Client: The target is the sulfur carrier protein ThiS from Paraglaciecola: MLMLDIYINQQKLAVKNGSNLQHAVEQYLSEYESIELANVALVVNQNIIPRSYWQSRLCRNQERFEIFSAVAGG

The starting antibody Fv, numbered sequentially along each chain, is: VH: EVKLEESGGGLVQAGGSMKLSCVASGFRFGYVEMNWVRQSPEKGLEWVAEIERKSYGYATHYAESVKGRFSISRDDSRSTVYLQMNNLRAEDTGIYYCTRGSRFPILKFKYWGQGTSVTVSS VL: DIVLTQSPASLAVSPGQRATISCRPSESLYSGDYNYLNWFQQKPGQPPKLLIYAASNLASGVPARFTGSGSGTDFSLNIHPMEEDDIAMYFCQQTKDDPPTFGGGTKLEIK

This is the structural model for those sequences.
């Protein structure tokens, strides 16, 4: 399987097989010019995933995440 | 709006060198891979080189036809991607486009600059 | 490398009629519920512009008269009704396998 489907804030996102959580968050945020990676929290099953795990934790097919941003203004 | 602006093309003799630049705006430059694609009447559209974002270790990949002669690099602080072209040949003549993908990995070449023309004389 | 064979190389179509452009990859582009094929339009003096992605999905801002279809090793781009604004080169492009490759192009003209 070349790609997996995941969901971030209920939006479907196709990611390369073998992507880690940081890859997925960056891909999602690539279209949001003002949101910095350092300012977001990632949640799975109501648990915050510590940022130290993002580069080692692989995405799983059909996995559902929420991204919360610290207030950037406006 | 996504904007990509190439520069640095021109006329160069075979065996010579040239460095292309592409300045980007309107997106999170550090979160996307960047590519060069060239176009000539003889070979049509041809992918040339890719550089991945920092989270992929800035990994680079090259078409076989340019491997060892071309070097892609990026400066995230300037939102700029470069193509250093050495030992140029007549078959390298073409329009060089800087391209960016989308959130959807199948769509690797969603956004294109206007291109910069490279002519290699023999 | 995956070779994309487009046909015809050139096509002349009367306004209001249907234009059909074929793309045949040397290997299947279907994997994991996706077809890894895109279509681009290129008008003189301009960069390529995305029309269709993943075989059949219409890109934002592209008129509905453009339709992509097919799967695996046989893909088509249909334009109906043909308009003068559609005079261009058309390219298919794959991202299933590295290196990404393009078709040789089809020149579409008004008859």
């Amino acid at each position: 399987m070349l790609m997996l489907d995941i969901y971030i804030n209920q939006q479907k996102l196709a990611v390369k097989n073998g992507s880690n959580l940081q890859h997925a968050v960056e891909q999602y945020l690539s279209e949001y010019e003002s949101i910095e990676l350092a300012n977001v929290a990632l949640v799975v099953n109501q648990n915050i995933i510590p940022r130290s795990y993002w580069q080692s934790r692989l995405c799983r097919n059909q996995e559902r995440f929420e991204i919360f941003s610290a207030v950037a203004g406006g | 709006e996504v904007k990509l602006e190439e520069s640095g093309g021109g006329l160069v003799q075979a065996g010579g060198s040239m460095k292309l630049s592409c300045v980007a705006s309107g997106f999170r430059f550090g979160y996307v891979e960047m590519n060069w694609v060239r176009q000539s009447p003889e070979k049509g559209l041809e992918w040339v080189a890719e550089i991945e974002r920092k989270s992929y270790g800035y990994a680079t990949h090259y078409a076989e036809s340019v491997k060892g002669r071309f070097s892609i690099s990026r400066d995230d602080s300037r939102s700029t991607v470069y193509l250093q072209m050495n030992n140029l040949r007549a078959e390298d003549t073409g329009i060089y486009y800087c391209t960016r993908g989308s959130r959807f990995p199948i769509l690797k070449f969603k956004y294109w600059g206007q291109g910069t023309s490279v002519t290699v004389s023999s | 490398d995956i070779v994309l064979t487009q046909s015809p190389a050139s096509l002349a179509v009367s306004p209001g009629q249907r234009a059909t452009i074929s793309c045949r990859p040397s290997e299947s582009l279907y994997s994991g519920d996706y077809n890894y094929l895109n279509w681009f339009q290129q008008k003189p003096g301009q960069p390529p512009k995305l029309l269709i992605y993943a075989a059949s999905n219409l890109a934002s801002g592209v008129p509905a008269r453009f339709t992509g279809s097919g799967s695996g090793t046989d893909f088509s781009l249909n334009i109906h009704p043909m308009e003068e604004d559609d005079i261009a080169m058309y390219f298919c492009q794959q991202t299933k396998d590295d290196p990404p490759t393009f078709g040789g192009g089809t020149k579409l003209e008004i008859k």

Consultant: All structures and binding outcomes here are computed predictions, not measurements.

Client: For binding, is the first trial, heavy Y111H/light Y36S, an upgrade or a downgrade?

Consultant: A predicted downgrade, so the starting design stays. Light Tyr36 rests against target Leu2 and Met3, while heavy Tyr111 only grazes target Glu31. The variant cannot be placed reliably, but serine may be too small to cover those hydrophobic residues.

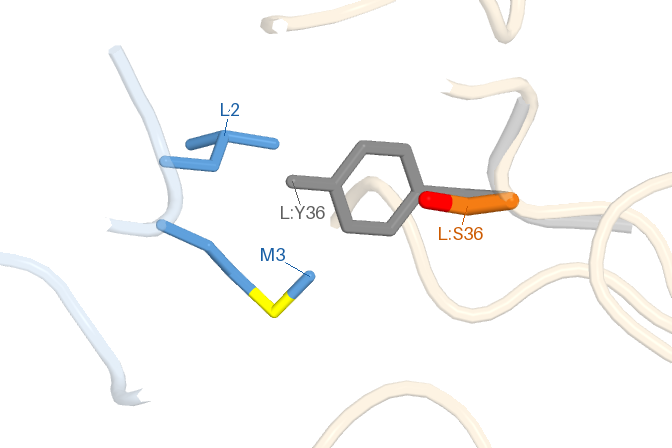
Light Y36S overlaid on the earlier pose, with the old side chain gray, the new one orange, and target Leu2 and Met3 blue. Only one of the repeated predictions is pictured each time, with dashes for its possible hydrogen bonds; only those that persist from model to model count as bonds in the text.

Client: What does light S31G/Y36K do to affinity?

Consultant: It is predicted to reduce it. Light Ser31 hardly reaches target Leu2 to begin with. With no dependable model of the new complex, I can only infer that charged lysine is a poor substitute for a ring against target Leu2 and Met3.

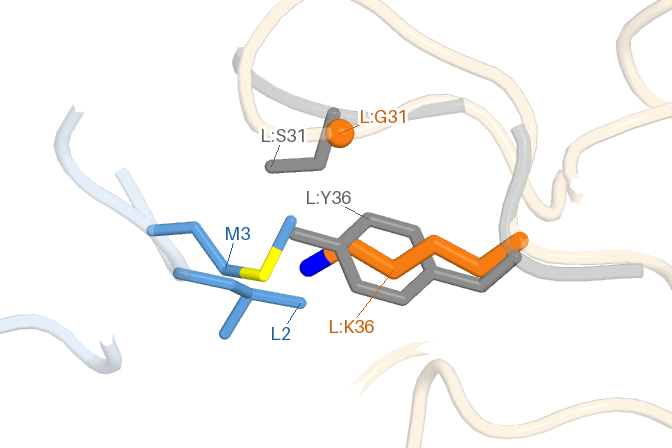
Light S31G/Y36K overlaid on the earlier pose, beside target Leu2 and Met3.

Client: After heavy Y31V/light Y36S, how well does the antibody bind?

Consultant: Much less well, by prediction. Heavy Tyr31 lies against target Glu26, Leu29 and Ser30 and hydrogen-bonds to the target's Leu37 backbone. The variant's position is uncertain, but removing both rings plausibly weakens separate parts of the interface.

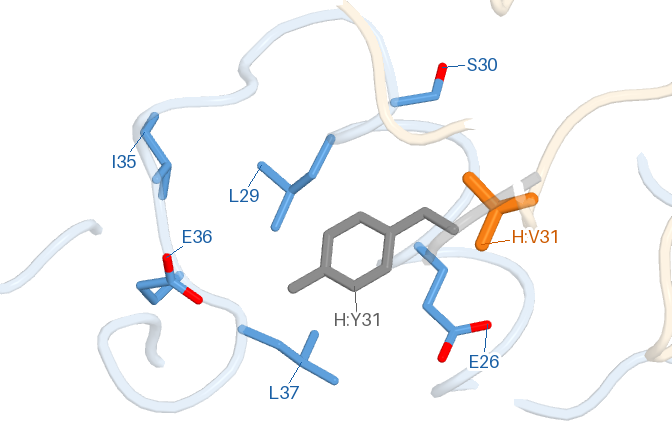
Heavy Y31V with target Glu26, Leu29, Ser30 and Leu37.

Client: What is the expected outcome of heavy G26S/light S31P?

Consultant: Improved binding is expected, making this the best design so far. Heavy Ser26 makes a backbone hydrogen bond to target Glu33, which glycine only brushed, and light Pro31 settles against target Leu2. Light Asp33 gains a bond to the target's Met3 backbone, though some packing elsewhere goes. Proline's nonpolar ring may suit leucine and steady the loop, but either mutation could be responsible.

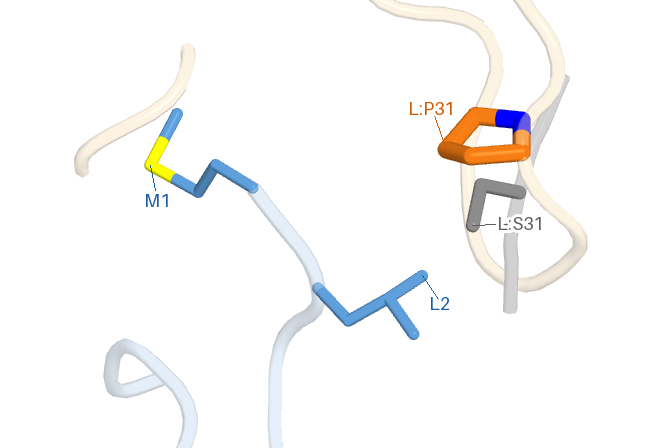
Light S31P with target Met1 and Leu2.

Client: On that new background, sort heavy Y31D/light K96T: stronger binder, weaker binder, or no change.

Consultant: A much weaker predicted binder, with no trustworthy pose. Light Lys96 merely skims target Met1, so suspicion falls on heavy Asp31, which replaces a well-packed ring with a negative charge near target Glu26.

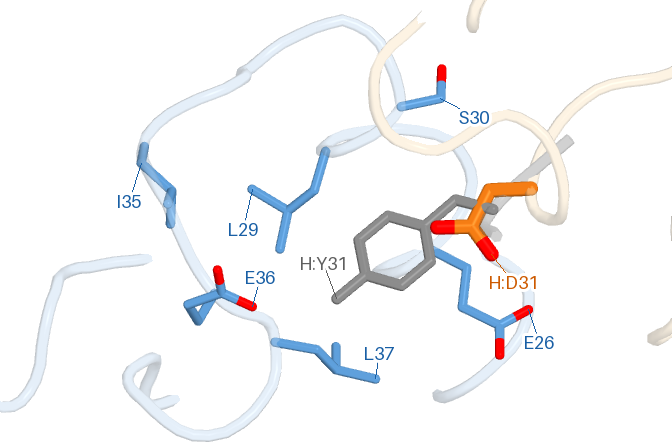
Heavy Y31D with target Glu26, Leu29, Ser30 and Leu37.

Client: I only have budget for variants that improve binding. Does heavy R28P/F104L qualify?

Consultant: It doesn't; predicted binding goes down. Heavy Arg28 bonds to the backbone of target Ser30, Glu33 and Ile35 and forms a salt bridge with target Glu36. Proline, lacking both a backbone NH and a charge, just leans on target Ser30 and Tyr32. Heavy Leu104 also loses phenylalanine's hold on target Met3 and Ala14.

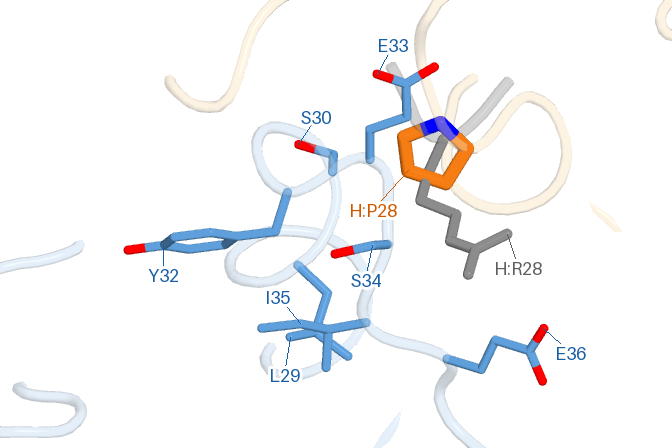
Heavy R28P with target Ser30, Tyr32, Glu33, Ile35 and Glu36.

Client: Is heavy S26Y/light P31W an upgrade or a downgrade?

Consultant: A large computed downgrade. Heavy Tyr26 loses the backbone bond to target Glu33. Light Trp31 still meets target Leu2, but light Asp33 releases the target's Met3 backbone. The bulky rings may displace the loops, and new contacts elsewhere do not compensate.

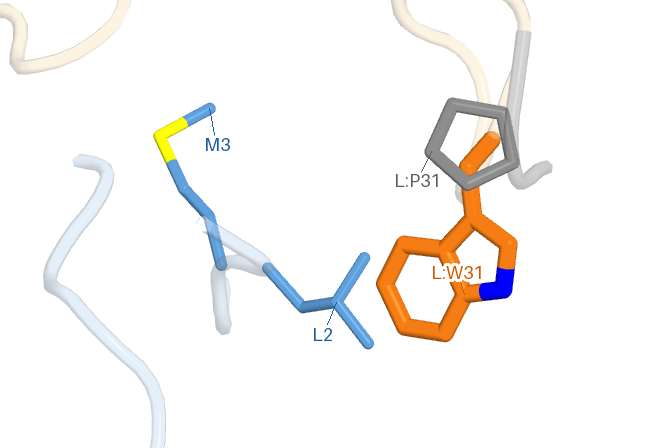
Light P31W near target Leu2 and Met3, with the old binder overlaid on the new pose.

Client: What does heavy Y31R/S55V do to affinity?

Consultant: It sharply reduces predicted affinity. Heavy Arg31 finds backbone bonds at target Leu29 and Ile35 but gives up target Glu26 and Leu37. Heavy Val55 replaces serine's hydrogen bonds to target His23 and Glu26 with packing, and heavy Arg53 loses its bonds to the same pair. That helix seems to prefer polar partners.

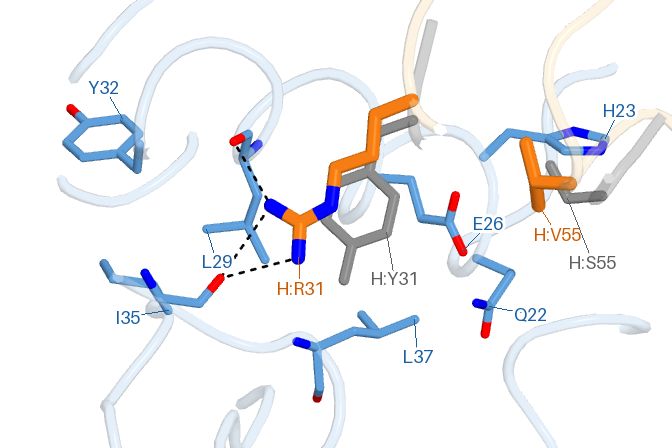
Heavy Y31R/S55V with target His23, Glu26, Leu29, Ile35 and Leu37.

Client: After heavy Y56E/light Y36N, how well does it bind?

Consultant: Far less well, the predictions say. Heavy Tyr56 both presses against and hydrogen-bonds to target His23, while light Tyr36 covers target Met3 and bonds to the target's Met1 backbone. No reliable pose emerges; smaller polar groups presumably cannot replace those ring surfaces.

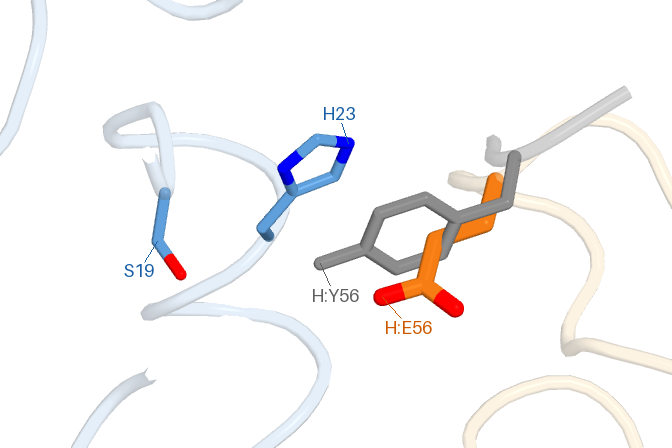
Heavy Y56E overlaid on the earlier pose, beside target Ser19 and His23.

Client: What is the expected outcome of light Y36I/K96S?

Consultant: Greatly diminished binding is expected. Light Ile36 keeps no lasting contact, while light Ser96 stays as marginal to target Met1 as lysine was. Heavy Tyr31 and Tyr56 also lose hydrogen bonds. Hydrophobicity alone seems insufficient at light position 36, where tyrosine's reach may matter.

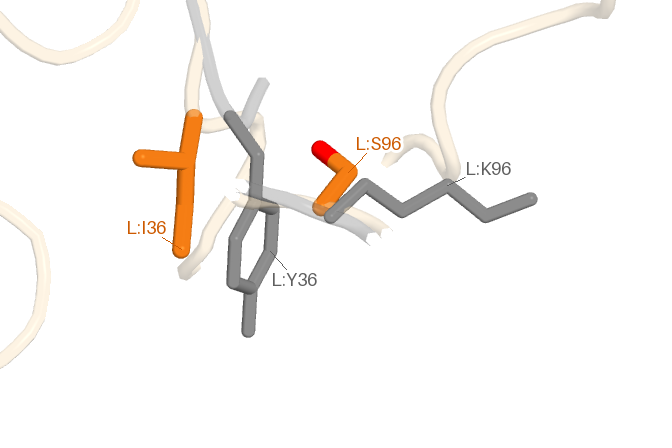
Light Y36I/K96S, with the old binder overlaid on the new pose and no target residue close enough to draw.

Client: Which bin takes heavy R28N/Y31F: stronger, weaker, or no change?

Consultant: Stronger, as modelled, and both mutations join the best design so far. Heavy Asn28 gives up target Glu33 and the salt bridge to target Glu36, but keeps backbone bonds with target Ser30 and Ile35 and adds one with target Tyr32. Heavy Phe31 packs against target Leu37 instead of bonding to its backbone. A compact amide and a nonpolar ring may fit this stretch better, though their contributions cannot be separated.

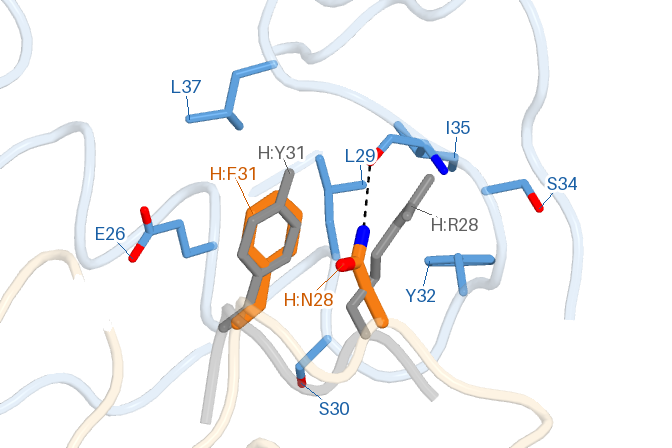
Heavy R28N/Y31F with target Leu29, Ser30, Tyr32, Ile35 and Leu37.

Client: Building on that, does heavy E52D/R103Y qualify for my budget?

Consultant: It doesn't; computed binding falls steeply. Heavy Arg103 hydrogen-bonds to target Gln11, Gln27 and Tyr28 and lies along target Leu13 and Glu31. Tyrosine only rests on target Gln27 and Ser30. Heavy Asp52 gains a salt bridge to target Lys16, apparently too little to offset that network's loss.

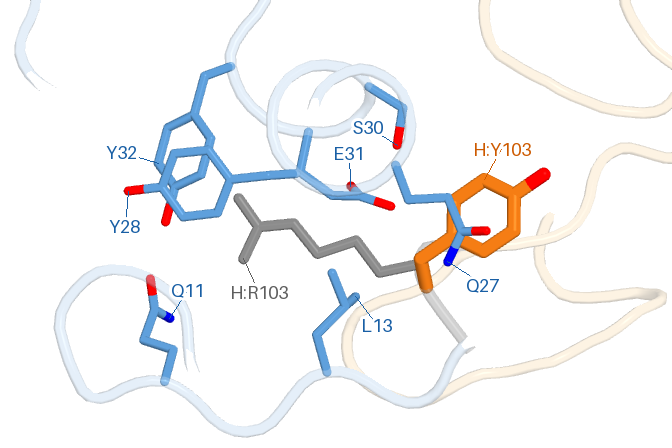
Heavy R103Y with target Gln11, Leu13, Gln27, Tyr28, Ser30 and Glu31.

Client: Is heavy F31Y/light Y34R an upgrade or a downgrade?

Consultant: A large predicted downgrade. Heavy Tyr31 keeps the ring's packing and adds hydrogen bonds. Light Arg34 forms a salt bridge with target Asp5, tyrosine's hydrogen-bond partner, but abandons target Met3 and Ala14, as does heavy Phe104. Uncovering that hydrophobic patch may outweigh the polar gains.

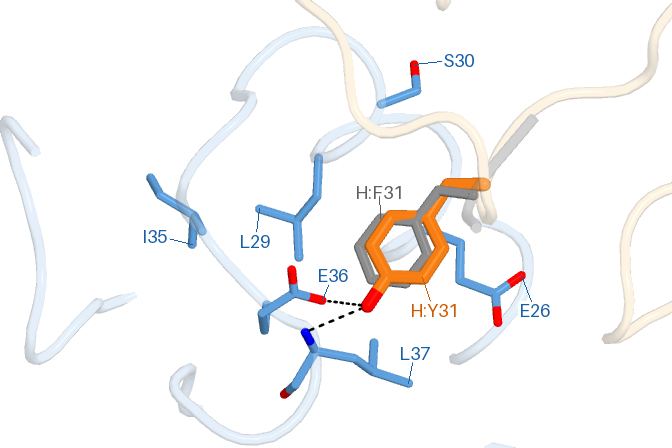
Heavy F31Y with target Glu26, Leu29, Glu36 and Leu37.

Client: What does heavy F31Y/F104Y do to affinity?

Consultant: It greatly reduces modelled affinity. Heavy Tyr31 swaps packing against target Leu37 for a bond to its backbone. Heavy Tyr104 leaves target Met3 and Ala14, and heavy Ile106 also slips off target Met3. A hydroxyl may be unwelcome on that patch, though either mutation could contribute.

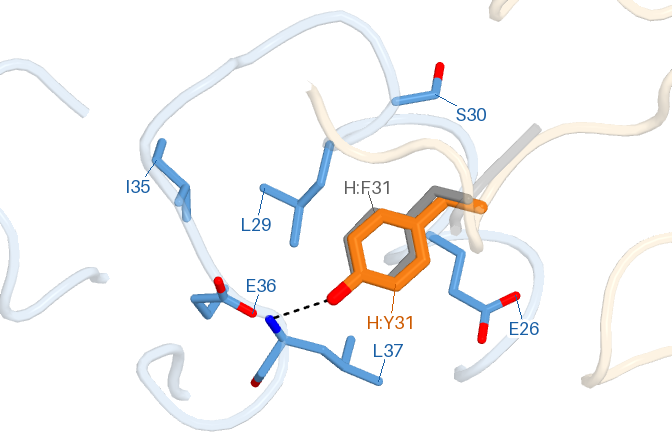
Heavy F31Y with target Glu26, Leu29, Ser30 and Leu37.

Client: After heavy F31L/light Y34F, how well does it bind?

Consultant: Less well, by prediction. Heavy Leu31 no longer reaches target Leu37. Light Phe34 retains target Met3 but loses target Ala14 and, lacking a hydroxyl, the bond to target Asp5. Either loss could matter.

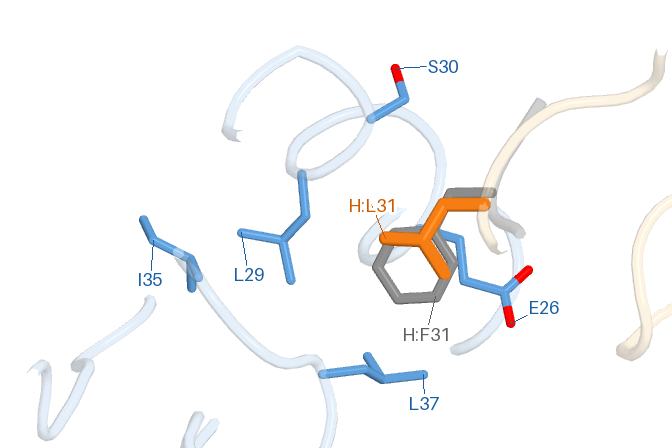
Heavy F31L with target Glu26, Leu29, Ser30 and Leu37.

Client: What is the expected outcome of heavy F27N/Y56T?

Consultant: Diminished binding is expected. Heavy Asn27 hydrogen-bonds to target Glu33, which phenylalanine only grazed, but heavy Thr56 touches target His23 without tyrosine's hydrogen bond. Heavy Asn28 also changes backbone partners, suggesting that heavy Phe27 helps shape the loop.

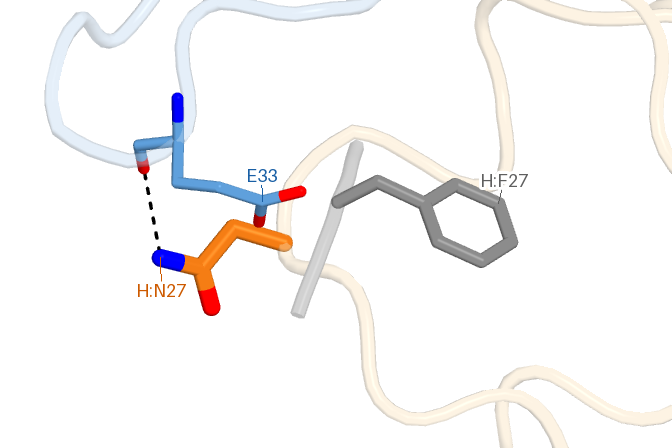
Heavy F27N near target Glu33, with the old binder overlaid on the new pose.

Client: Sort heavy S26G/V32S: stronger, weaker, or no change.

Consultant: A stronger predicted binder, and now the best design so far. Heavy Ser26 has by now lost its backbone bond to target Glu33, and glycine restores it. Heavy Ser32, like valine, scarcely meets target Ser30, but heavy Arg100 gains hydrogen bonds to that residue, and heavy Asn28 gains one to the target's Tyr32 backbone. The benefit may be indirect, through loop repositioning.

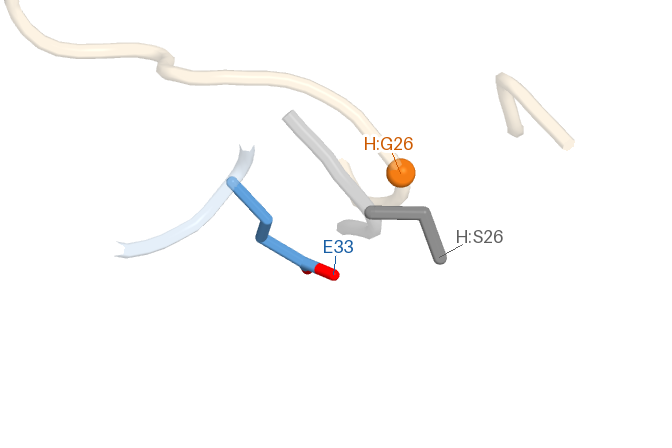
Heavy S26G with target Glu33.

Client: Added to that design, does heavy F27L/light Y34F qualify for my budget?

Consultant: It doesn't; predicted binding drops. Heavy Leu27 stays peripheral, like phenylalanine. Light Phe34 keeps target Met3 and Ala14 but again loses the bond to target Asp5. That points to the hydroxyl, although heavy Asn28 and Arg100 also lose hydrogen bonds.

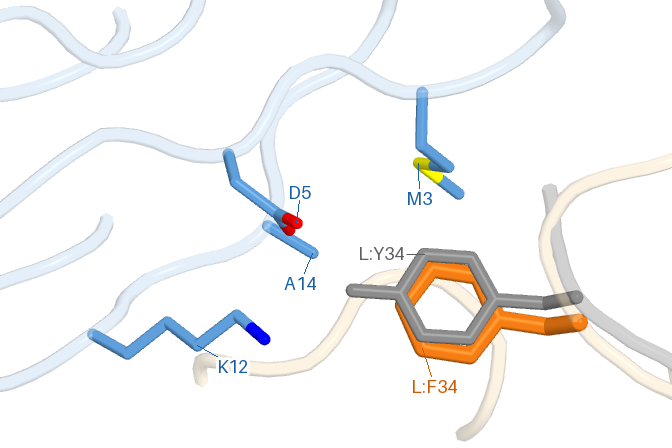
Light Y34F with target Met3, Asp5, Lys12 and Ala14.

Client: Which design is best overall?

Consultant: The one carrying heavy R28N/Y31F/V32S and light S31P, with heavy Gly26 restored. It has a confidently modelled interface and is predicted to bind far better than the start: VH: EVKLEESGGGLVQAGGSMKLSCVASGFNFGFSEMNWVRQSPEKGLEWVAEIERKSYGYATHYAESVKGRFSISRDDSRSTVYLQMNNLRAEDTGIYYCTRGSRFPILKFKYWGQGTSVTVSS VL: DIVLTQSPASLAVSPGQRATISCRPSESLYPGDYNYLNWFQQKPGQPPKLLIYAASNLASGVPARFTGSGSGTDFSLNIHPMEEDDIAMYFCQQTKDDPPTFGGGTKLEIK

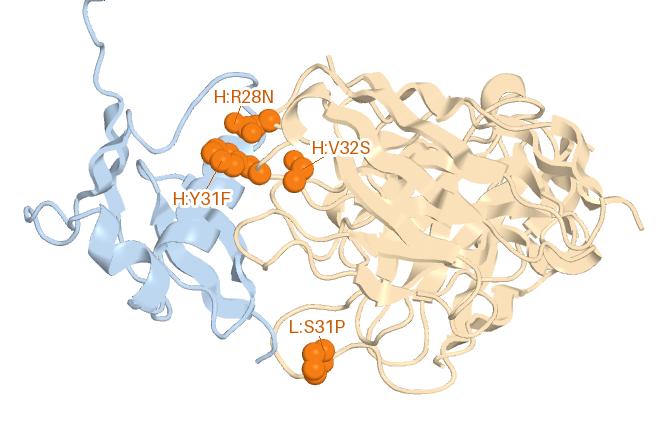
The final complex, with the target pale blue, the binder pale orange, and side chains that differ from the start as orange spheres.

Client: What does this target want from a binder?

Consultant: Mutations come in pairs here, so individual preferences are inferences. The predictions favor nonpolar cover over target Leu2, Met3 and Ala14, supplied by light Pro31, Tyr34 and Tyr36 and heavy Phe104, Pro105 and Ile106, with light Tyr34 also bonding to target Asp5.

Along the target's helix, they favor polar partners for His23 and Glu26, namely heavy Arg53, Ser55 and Tyr56, and a phenyl ring at heavy position 31 spanning target Leu29 and Leu37. Around target Ser30 and the following loop, they favor hydrogen bonding from compact heavy Gly26 and Asn28 and the long reach of heavy Arg100 and Arg103.

They disfavor replacing the contacting tyrosines at light 34, light 36 and heavy 56, or altering heavy Arg103 or Phe104. In the heavy chain, they also disfavor bulk at 26, proline at 28 and charge at 31. A new salt bridge appears to be poor payment for lost hydrophobic packing.